The target was the plasmid stability protein-like protein from Rickettsiaceae.

Its sequence: MKYLLDTNVVSEIQKKKSNSQVAAWFSIIHSSQLYLSCITIGEIRKGISKLAKKDKIASLKLEKWLERIIIDYNERILNIDKEICEEWGELMSIDSTNAIDALIAAQAKQSNMILVTRNIKHYNMFNIKIFDPFN

The starting minibinder: SLPEILQKREENGELTPLQMRQVVSLIDNGLDKNPTDKEFEDIKIMVEVLKDFLKRNEDQKDDDYFELEKAYKYFTKAIKEYDKARQ

The two are predicted to dock like this:
């Protein structure tokens, strides 16, 4: 079984004290089953860039963490290709409220992965497999 | 049980530094919440998993190793204090 982590789950895992259910779930899943979207890399970078304006030292810690994520996941970071873009177009026809959510859902659907997210209501219209590790 | 699963995973060399950070978070949260006797025994098992992880990675002392080692030293001290208070 393969799991695609959304950005909120990845951010929770970064915390010194993460949610206990998330921590327990993540600690026992084999790392080869865990995947990220390349969009998540961009969303983390956006957060780092915003934080650098307020607290440079904290932003450098997140920078090191992002470098770790990229190394550890490596080939398990999903790209966006033309097949995913075609699926994205289909999902946008169902709900175009959030194009980024639809794109992540397209990646999960095309790769036949379970999307791991706290925000079930953002994705349940897309007829994909969803798991909320916070519950 | 979760501690037994973690024990087995570490015996097989399967836990990553990111996963050990989650184990550290579980230990720290457990100690903060005044654990029952059973919960305290589970915490001790997870601290042993952390110890075994540090031993397996002692030739690769990077930033992750030193952060985990610092946590291990804190937890062993906290467990001794907790054991004393229960006597």
């Amino acid at each position: 079984m393969k799991y695609l982590l959304d950005t909120n789950v990845v951010s929770e895992i970064q915390k010194k004290k993460s949610n206990s259910q998330v921590a327990a779930w993540f600690s026992i899943i084999h790392s080869s089953q865990l995947y990220l979207s390349c969009i998540t890399i961009g969303e983390i970078r956006k957060g780092i860039s915003k934080l650098a304006k307020k607290d440079k030292i904290a932003s450098l810690k997140l920078e090191k963490w992002l470098e770790r994520i990229i190394i550890d996941y490596n080939e398990r970071i999903l790209n966006i290709d033309k097949e995913i873009c075609e699926e994205w177009g289909e999902l946008m026809s169902i709900d175009s409220t959030n194009a980024i959510d639809a794109l992540i859902a397209a990646q999960a659907k095309q790769s036949n992965m379970i999307l791991v997210t706290r925000n079930i209501k953002h994705y349940n219209m897309f007829n994909i497999k969803i798991f909320d590790p916070f519950n | 049980s979760l501690p037994e699963i973690l024990q087995k995973r570490e015996e097989n060399g399967e836990l990553t530094p990111l996963q050990m950070r989650q184990v550290v978070s579980l230990i720290d949260n457990g100690l903060d919440k005044n654990p029952t006797d059973k919960e305290f025994e589970d915490i001790k098992i997870m601290v042993e998993v952390l110890k075994d992880f540090l031993k397996r990675n002692e030739d690769q002392k990077d930033d992750d190793y030193f952060e985990l080692e610092k946590a291990y030293k804190y937890f062993t001290k906290a467990i001794k204090e907790y054991d004393k208070a229960r006597q």

All structures and outcomes here were predicted by computer, and none was measured.

The first variant of the binder had leucine in place of Gln22, glutamate in place of Asp28 and phenylalanine in place of Asp64. Gln22 had rested against target Ile13, Ala23 and Phe26, hydrogen-bonding to Ser18 and the Ile13 backbone. Binder Asp28 and Asp64 had formed salt bridges with target Lys17 and Arg68, respectively. Against the starting design, this variant lost on predicted affinity, so the start remained the incumbent. It could not be placed reliably on the target, perhaps because two hydrophobic side chains had replaced groups with polar partners.

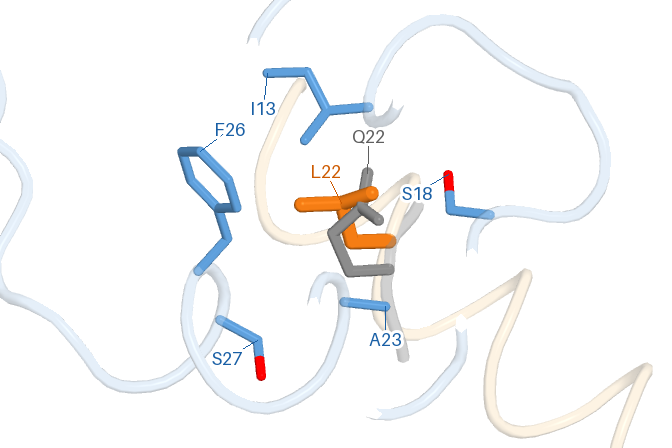
Leucine in place of binder Gln22 near target Ile13, Ser18, Ala23 and Phe26, with the old side chain gray, the new one orange and target residues blue. Here and below, any dashes link polar atoms that lie close in one sampled model; the description keeps to bonds found in a majority of the models.

Next came asparagine in place of Val23, phenylalanine in place of Leu26 and glutamate in place of Asp63. Val23 had grazed target Ser27, Leu26 had lain against target Ser20, Ala23 and Ala24, and Asp63 had paired with target Lys64. These mutations were likely a large setback, and no dependable binding mode emerged. Such small target side chains let a helix approach closely, so a ring at position 26 may have been too bulky.

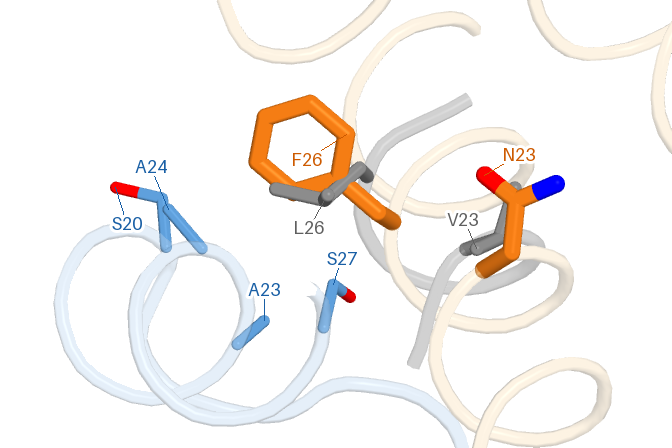
Phenylalanine and asparagine in place of binder Leu26 and Val23, near target Ser20, Ala23, Ala24 and Ser27.

Within the binder's second helix, a variant tried phenylalanine in place of Pro17, which had no lasting target contact, and asparagine in place of Ser25, which had hydrogen-bonded to the backbone of target Ser18. All told, it was predicted to bind more strongly, and it became the incumbent. Binder Phe17 and Leu18 now leaned on target Arg68, while Asn25 hydrogen-bonded to target Ser18 and the Lys16 backbone. Binder Asp28 lost its salt bridge to target Lys17. An aromatic ring suits arginine's flat charged group, and an amide can link two polar partners, so either mutation could have helped.

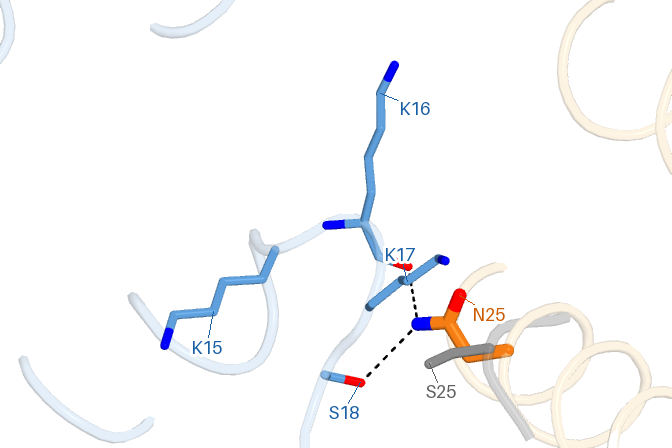
Asparagine in place of binder Ser25, beside target Lys15, Lys16, Lys17 and Ser18.

Onto that design went isoleucine in place of Leu2, glutamine in place of Asn25 and glutamate in place of Arg56. Leu2 had touched target Ile28, Asn25 had held the target loop at Lys16 and Ser18, and Arg56 had no regular partner on the target. By the model's reckoning, this was a far weaker binder than the incumbent. Its placement was uncertain, but glutamine's extra carbon may have pushed the amide out of register with the loop.

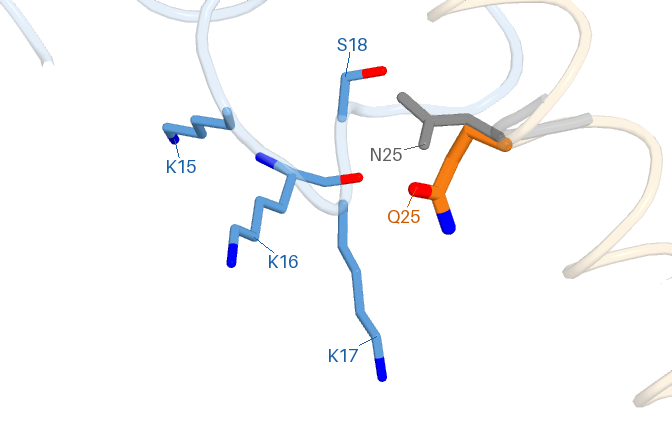
Glutamine in place of binder Asn25, overlaid on the earlier design's pose beside target Lys15 through Ser18.

Another variant carried valine in place of Pro3, aspartate in place of Glu39 and serine in place of Ala85, none of which had consistently touched the target. The computed verdict was an improved binder, and all three mutations were kept. The new residues also stayed off the interface, although binder Leu6 gained contact with target Ile28. Replacing proline may have adjusted the first helix, but the contacts did not settle the cause.

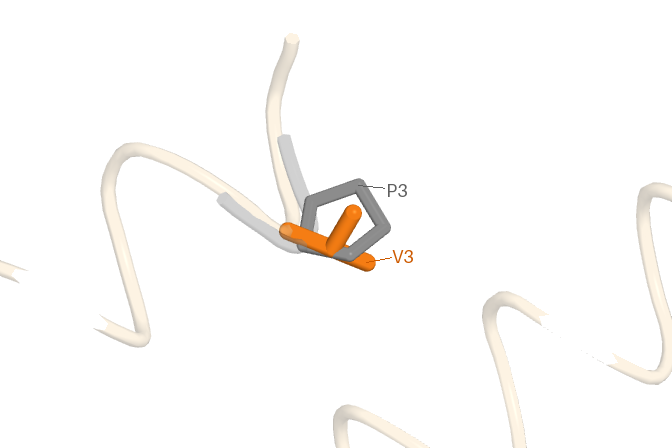
Valine in place of binder Pro3, with no target residue near enough to draw.

Then came alanine in place of Gln22, methionine in place of Ile43 and leucine in place of Phe66. Only Gln22 had engaged the target, at Ile13, Ser18, Ala23 and Phe26. Against the incumbent, this variant won on predicted affinity and took its place. Ala22 gave up glutamine's hydrogen bonds but still touched target Ala23 and Phe26. Binder Leu18 gained contact with target Tyr73 and a backbone hydrogen bond to target Asp72, and binder Asn25 bonded to the backbone of target Lys15, though binder Gln19 left target Ser27. A small residue may have let the helix settle better, which would also fit leucine's earlier loss at position 22.

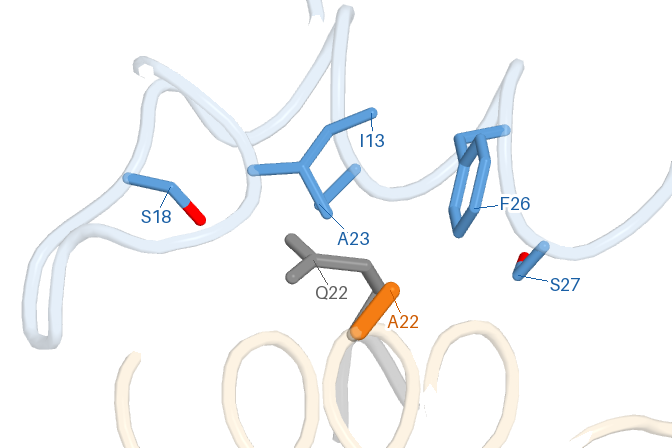
Alanine in place of binder Gln22, near target Ile13, Ser18, Ala23 and Phe26.

The following variant had lysine in place of Leu2, valine in place of Leu26 and arginine in place of Lys33. Leu2 had covered target Ala24 and Ile28, Leu26 had spanned target Ser20, Ala23 and Ala24, and Lys33 had brushed target Ser20. The combination was likely a setback. Lys2 lost target Ala24 and Val26 lost target Ser20, while Arg33 stayed marginal. Thinner hydrophobic coverage may have outweighed new contacts from binder Gln19 and Ala22 to target Ser31 and Ser27.

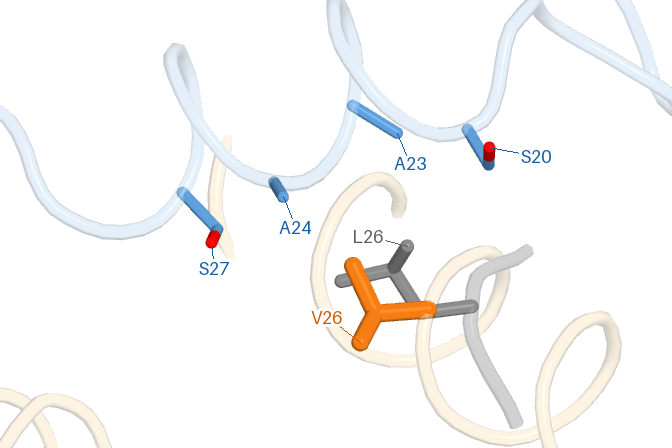
Valine in place of binder Leu26, near target Ser20, Ala23 and Ala24.

Four mutations arrived together: tyrosine in place of both Arg9 and Leu18, methionine in place of Leu26 and serine in place of Lys33. Arg9 had touched target His30 and hydrogen-bonded to the target's Ile28 backbone. Leu18 had nestled among target Phe26, Arg68, Ile69, Asp72 and Tyr73, and the other two had sat by target Ser20. All told, the variant was expected to bind much more weakly. No trustworthy complex emerged, possibly because tyrosine overfilled the pocket around binder position 18.

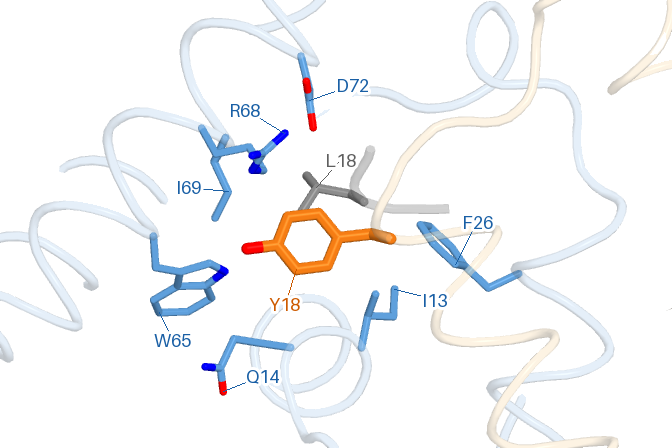
Tyrosine in place of binder Leu18, among target Phe26, Trp65, Arg68, Ile69 and Asp72.

Near the binder's amino terminus, a variant had alanine in place of Leu2, phenylalanine in place of Arg9 and lysine in place of Glu14. Leu2 and Arg9 had both engaged target Ile28, and Glu14 had hydrogen-bonded to target His30. By the model's reckoning, it was a far weaker binder than the incumbent. Ala2 and Phe9 held no lasting contacts, binder Leu6 left target Ser27 and Ile28, and binder Leu18 left target Tyr73. Lys14 still touched target His30, and its backbone bonded to target Ser31. The first helix seemed to have lost much of its hold, plausibly because alanine was too short and phenylalanine could not donate arginine's hydrogen bond.

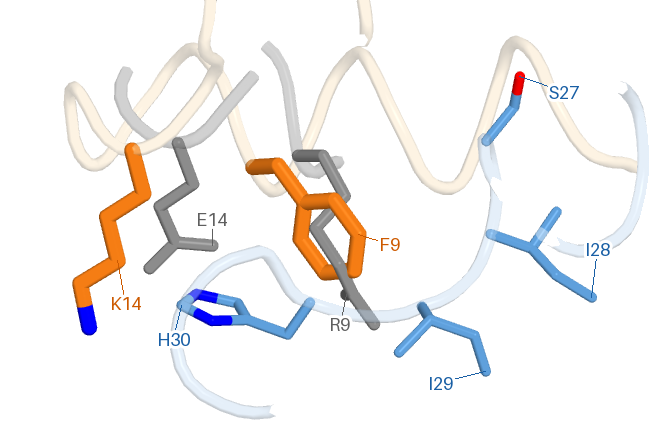
Lysine and phenylalanine in place of binder Glu14 and Arg9, near target Ser27 through His30.

The next set was isoleucine in place of Leu18, leucine in place of Gln19 and tryptophan in place of Asp62. Leu18 had filled its pocket, Gln19 had hydrogen-bonded to the backbone of target Phe26 and Ile29, and Asp62 had paired with target Arg68. The predicted verdict was a badly impaired binder, with no reliable placement. Leucine could not reproduce glutamine's side-chain bonds, tryptophan removed a charge, and isoleucine's branching may have fitted the pocket poorly.

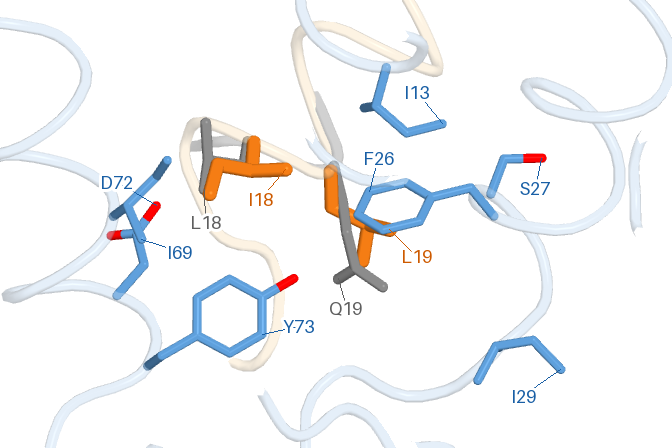
Isoleucine and leucine in place of binder Leu18 and Gln19, near target Phe26, Ile29, Ile69 and Tyr73.

Another variant paired leucine in place of Glu14 with tyrosine in place of Leu26. Glu14 had bonded to target His30, and Leu26 had covered target Ser20, Ala23 and Ala24. Against the incumbent, it lost heavily on predicted affinity, and its position on the target was unresolved. A ring at position 26 was again a suspect, as was the missing polar partner for the histidine.

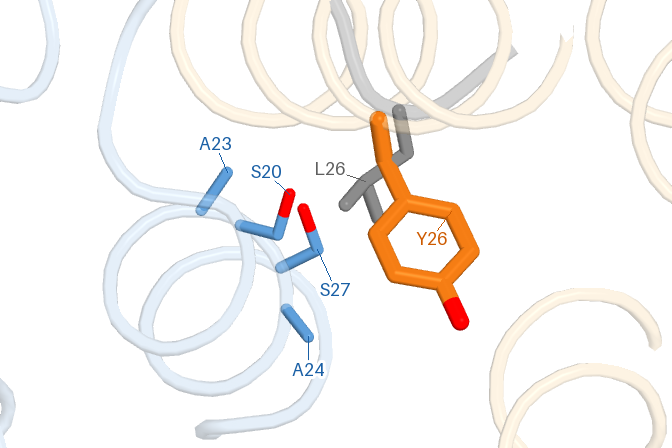
Tyrosine in place of binder Leu26, near target Ser20, Ala23, Ala24 and Ser27.

Then came threonine in place of Leu18, phenylalanine in place of Leu26, leucine in place of Lys33 and glutamate in place of Asp62. The original leucines had sat against target Phe26 and Ala23, respectively, Lys33 had skimmed target Ser20, and Asp62 had paired with target Arg68. All told, this variant was modelled as binding far more weakly, without a credible arrangement. Threonine may have been too small and polar for the pocket, and phenylalanine too broad for its patch.

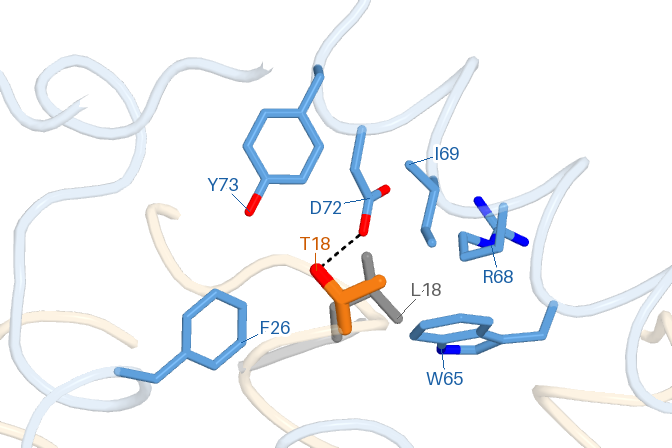
Threonine in place of binder Leu18, among target Phe26, Arg68, Ile69 and Tyr73.

Lysine in place of Leu18 and tyrosine in place of Ala22 changed two binder residues, a helical turn apart, that had both touched target Phe26. By the model's reckoning, the variant was a much weaker binder than the incumbent. Its contacts could not be trusted, but a buried charge and a large ring where a methyl group had fitted were both plausible causes.

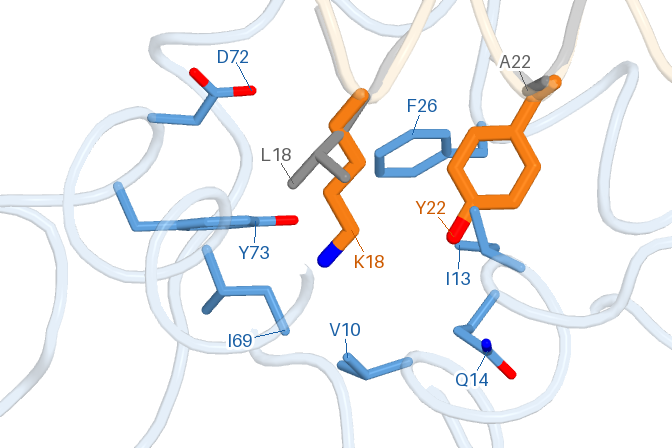
Lysine and tyrosine in place of binder Leu18 and Ala22, overlaid on the earlier design's pose near target Ile13, Phe26, Ile69 and Tyr73.

A further variant had phenylalanine in place of both Leu2 and Glu14, and arginine in place of Gln19. These had engaged, in turn, target Ala24 and Ile28, target His30, and the backbone of target Phe26 and Ile29. The mutations were likely a major setback. Yet both rings kept those neighbors, and Arg19 preserved the backbone bonds while adding a bond to target Ser31. The cost may have come from the lost hydrogen bonds to target His30 and Asp72, or from binder Leu6 leaving target Ser27 and Ile28.

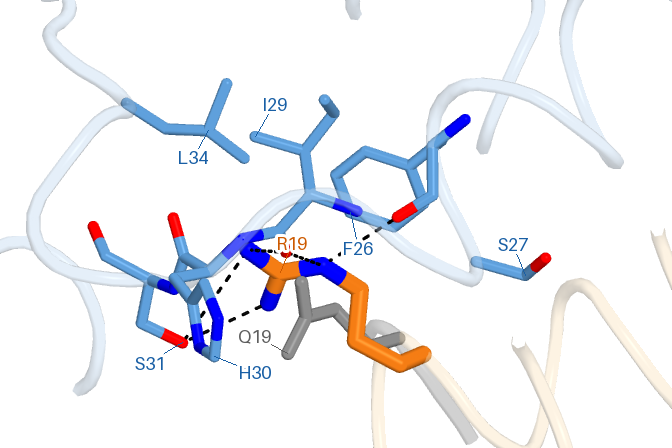
Arginine in place of binder Gln19, near target Phe26, Ser27, Ile29 and Ser31.

Next were asparagine in place of Arg21, which had hydrogen-bonded to the backbone of target Gln14, and leucine in place of Ala22, which had touched target Ala23 and Phe26. The computed verdict was a severely impaired binder with no settled binding mode. Leucine at position 22 had again accompanied a loss, suggesting crowding, although asparagine also lacked arginine's reach.

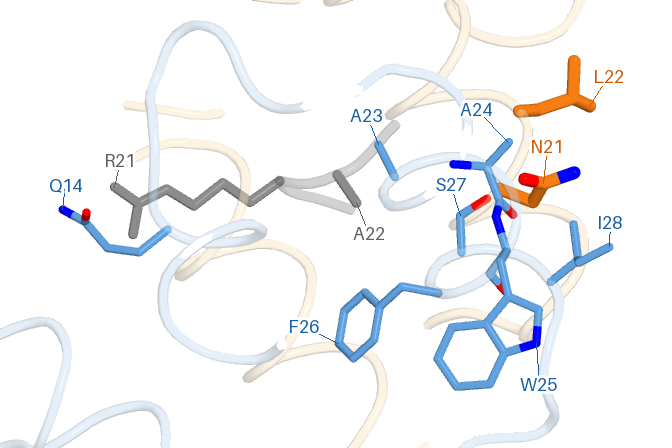
Asparagine and leucine in place of binder Arg21 and Ala22, overlaid on the earlier design's pose near target Gln14, Ala23 and Phe26.

Another pair was asparagine in place of Arg9 and glycine in place of Leu26. Arg9 had held target Ile28 and His30, and Leu26 had covered the patch around target Ala23. Against the incumbent, this variant lost by a wide margin on predicted affinity. Asn9 only grazed those partners, and Gly26 had none. Some contacts appeared, including a hydrogen bond from binder Thr16 to target Asp72, but binder Arg21, Ala22 and Asn25 lost interactions with target Gln14, Ala23 and Ser18, respectively. Both replacements were probably too short, and glycine may also have loosened the helix.

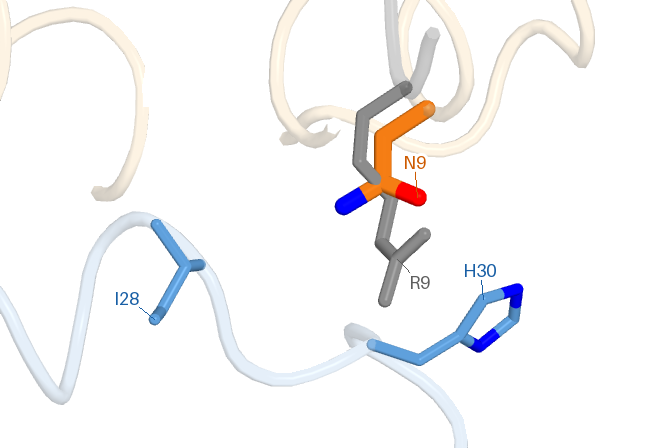
Asparagine in place of binder Arg9, near target Ile28 and His30.

In the binder's loops, a variant tried glutamine in place of Thr16, which had brushed target Ser31 and Asp72, and tryptophan in place of Asp62, a salt-bridge partner of target Arg68. This was likely a large setback. Gln16 nevertheless hydrogen-bonded to target Arg76 and the Asp72 backbone, and Trp62 lay against target Arg68 and Ile71. These gains may not have repaid the loss of the salt bridge and of binder Gln19's bond to the backbone of target Phe26, though the contacts hardly explained so large a drop.

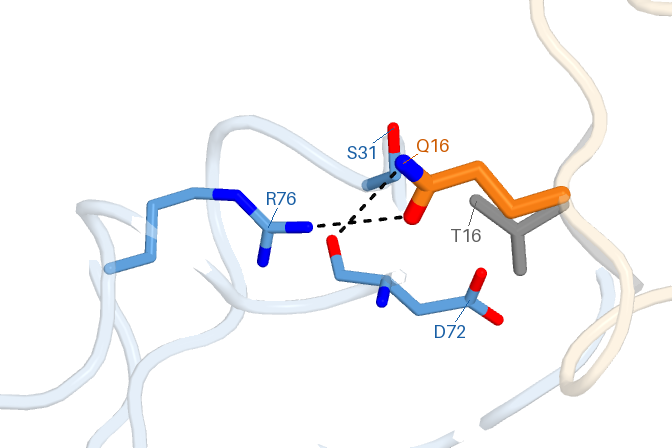
Glutamine in place of binder Thr16, near target Ser31, Asp72 and Arg76.

Another variant combined alanine in place of Gly30, lysine in place of Asn34, histidine in place of Asn57 and serine in place of Thr76. None of these binder residues had kept contact with the target. All told, it was predicted to bind more strongly, and it became the incumbent. The replacements made no lasting contacts either, so the interface did not explain the gain. Alanine may have steadied the second helix, but its effect was not isolated.

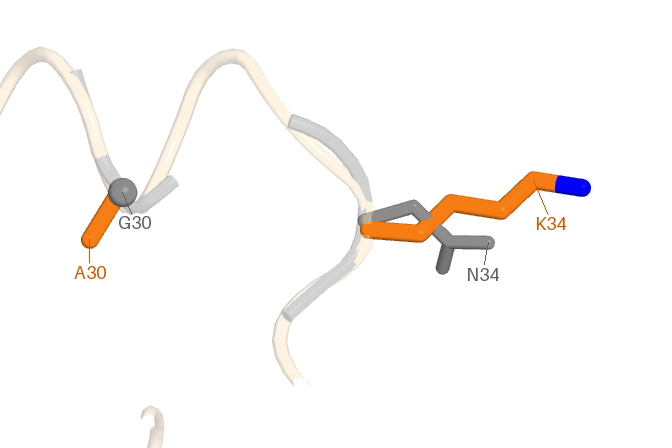
Alanine and lysine in place of binder Gly30 and Asn34, with no target residue near enough to draw.

That design was the best overall, with a confidently modelled interface and far better predicted binding than the start.

Its sequence: SLVEILQKREENGELTFLQMRAVVNLIDNALDKKPTDKDFEDMKIMVEVLKDFLKRHEDQKDDDYLELEKAYKYFSKAIKEYDKSRQ

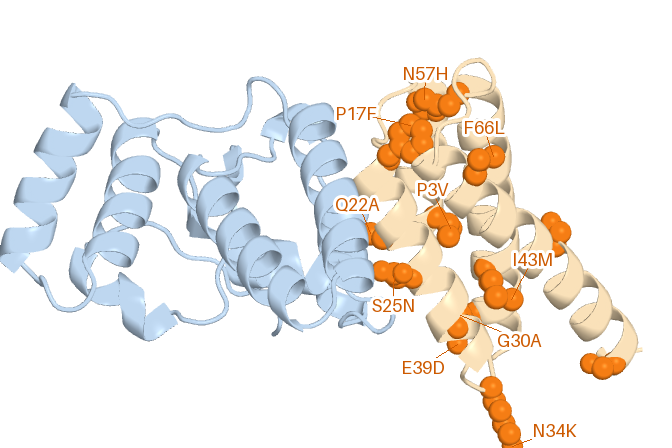
The final complex, with the target pale blue, the binder pale orange and side chains that differ from the start as orange spheres.

What did this target want? Mutations always came in groups, so each preference was an inference. The predictions favored a central binder helix with Leu18 in the pocket lined by target Phe26, Ile69 and Tyr73, a small Ala22 against target Ala23 and Phe26, and Leu26 across target Ser20, Ala23 and Ala24. They also favored amides that reached the target's backbone, at binder Gln19, Asn25 and Asn29, and an aromatic Phe17 against target Arg68.

Around that core, the favored design covered target Ile28 with binder Leu2, Ile5 and Leu6, and held target His30 with binder Arg9 and Glu14. Aspartates met the target's positive charges, with binder Asp32 on target Lys17, Asp63 on target Lys64, and Asp62 and Asp64 on target Arg68.

The predictions disfavored every variant that replaced binder Leu18, Leu26, Leu2, Arg9, Glu14, Gln19 or Asp62, put leucine or tyrosine at position 22, or lengthened Asn25. Extra contacts were no guarantee of stronger predicted binding, whereas two sets of mutations at positions without lasting target contact both improved it.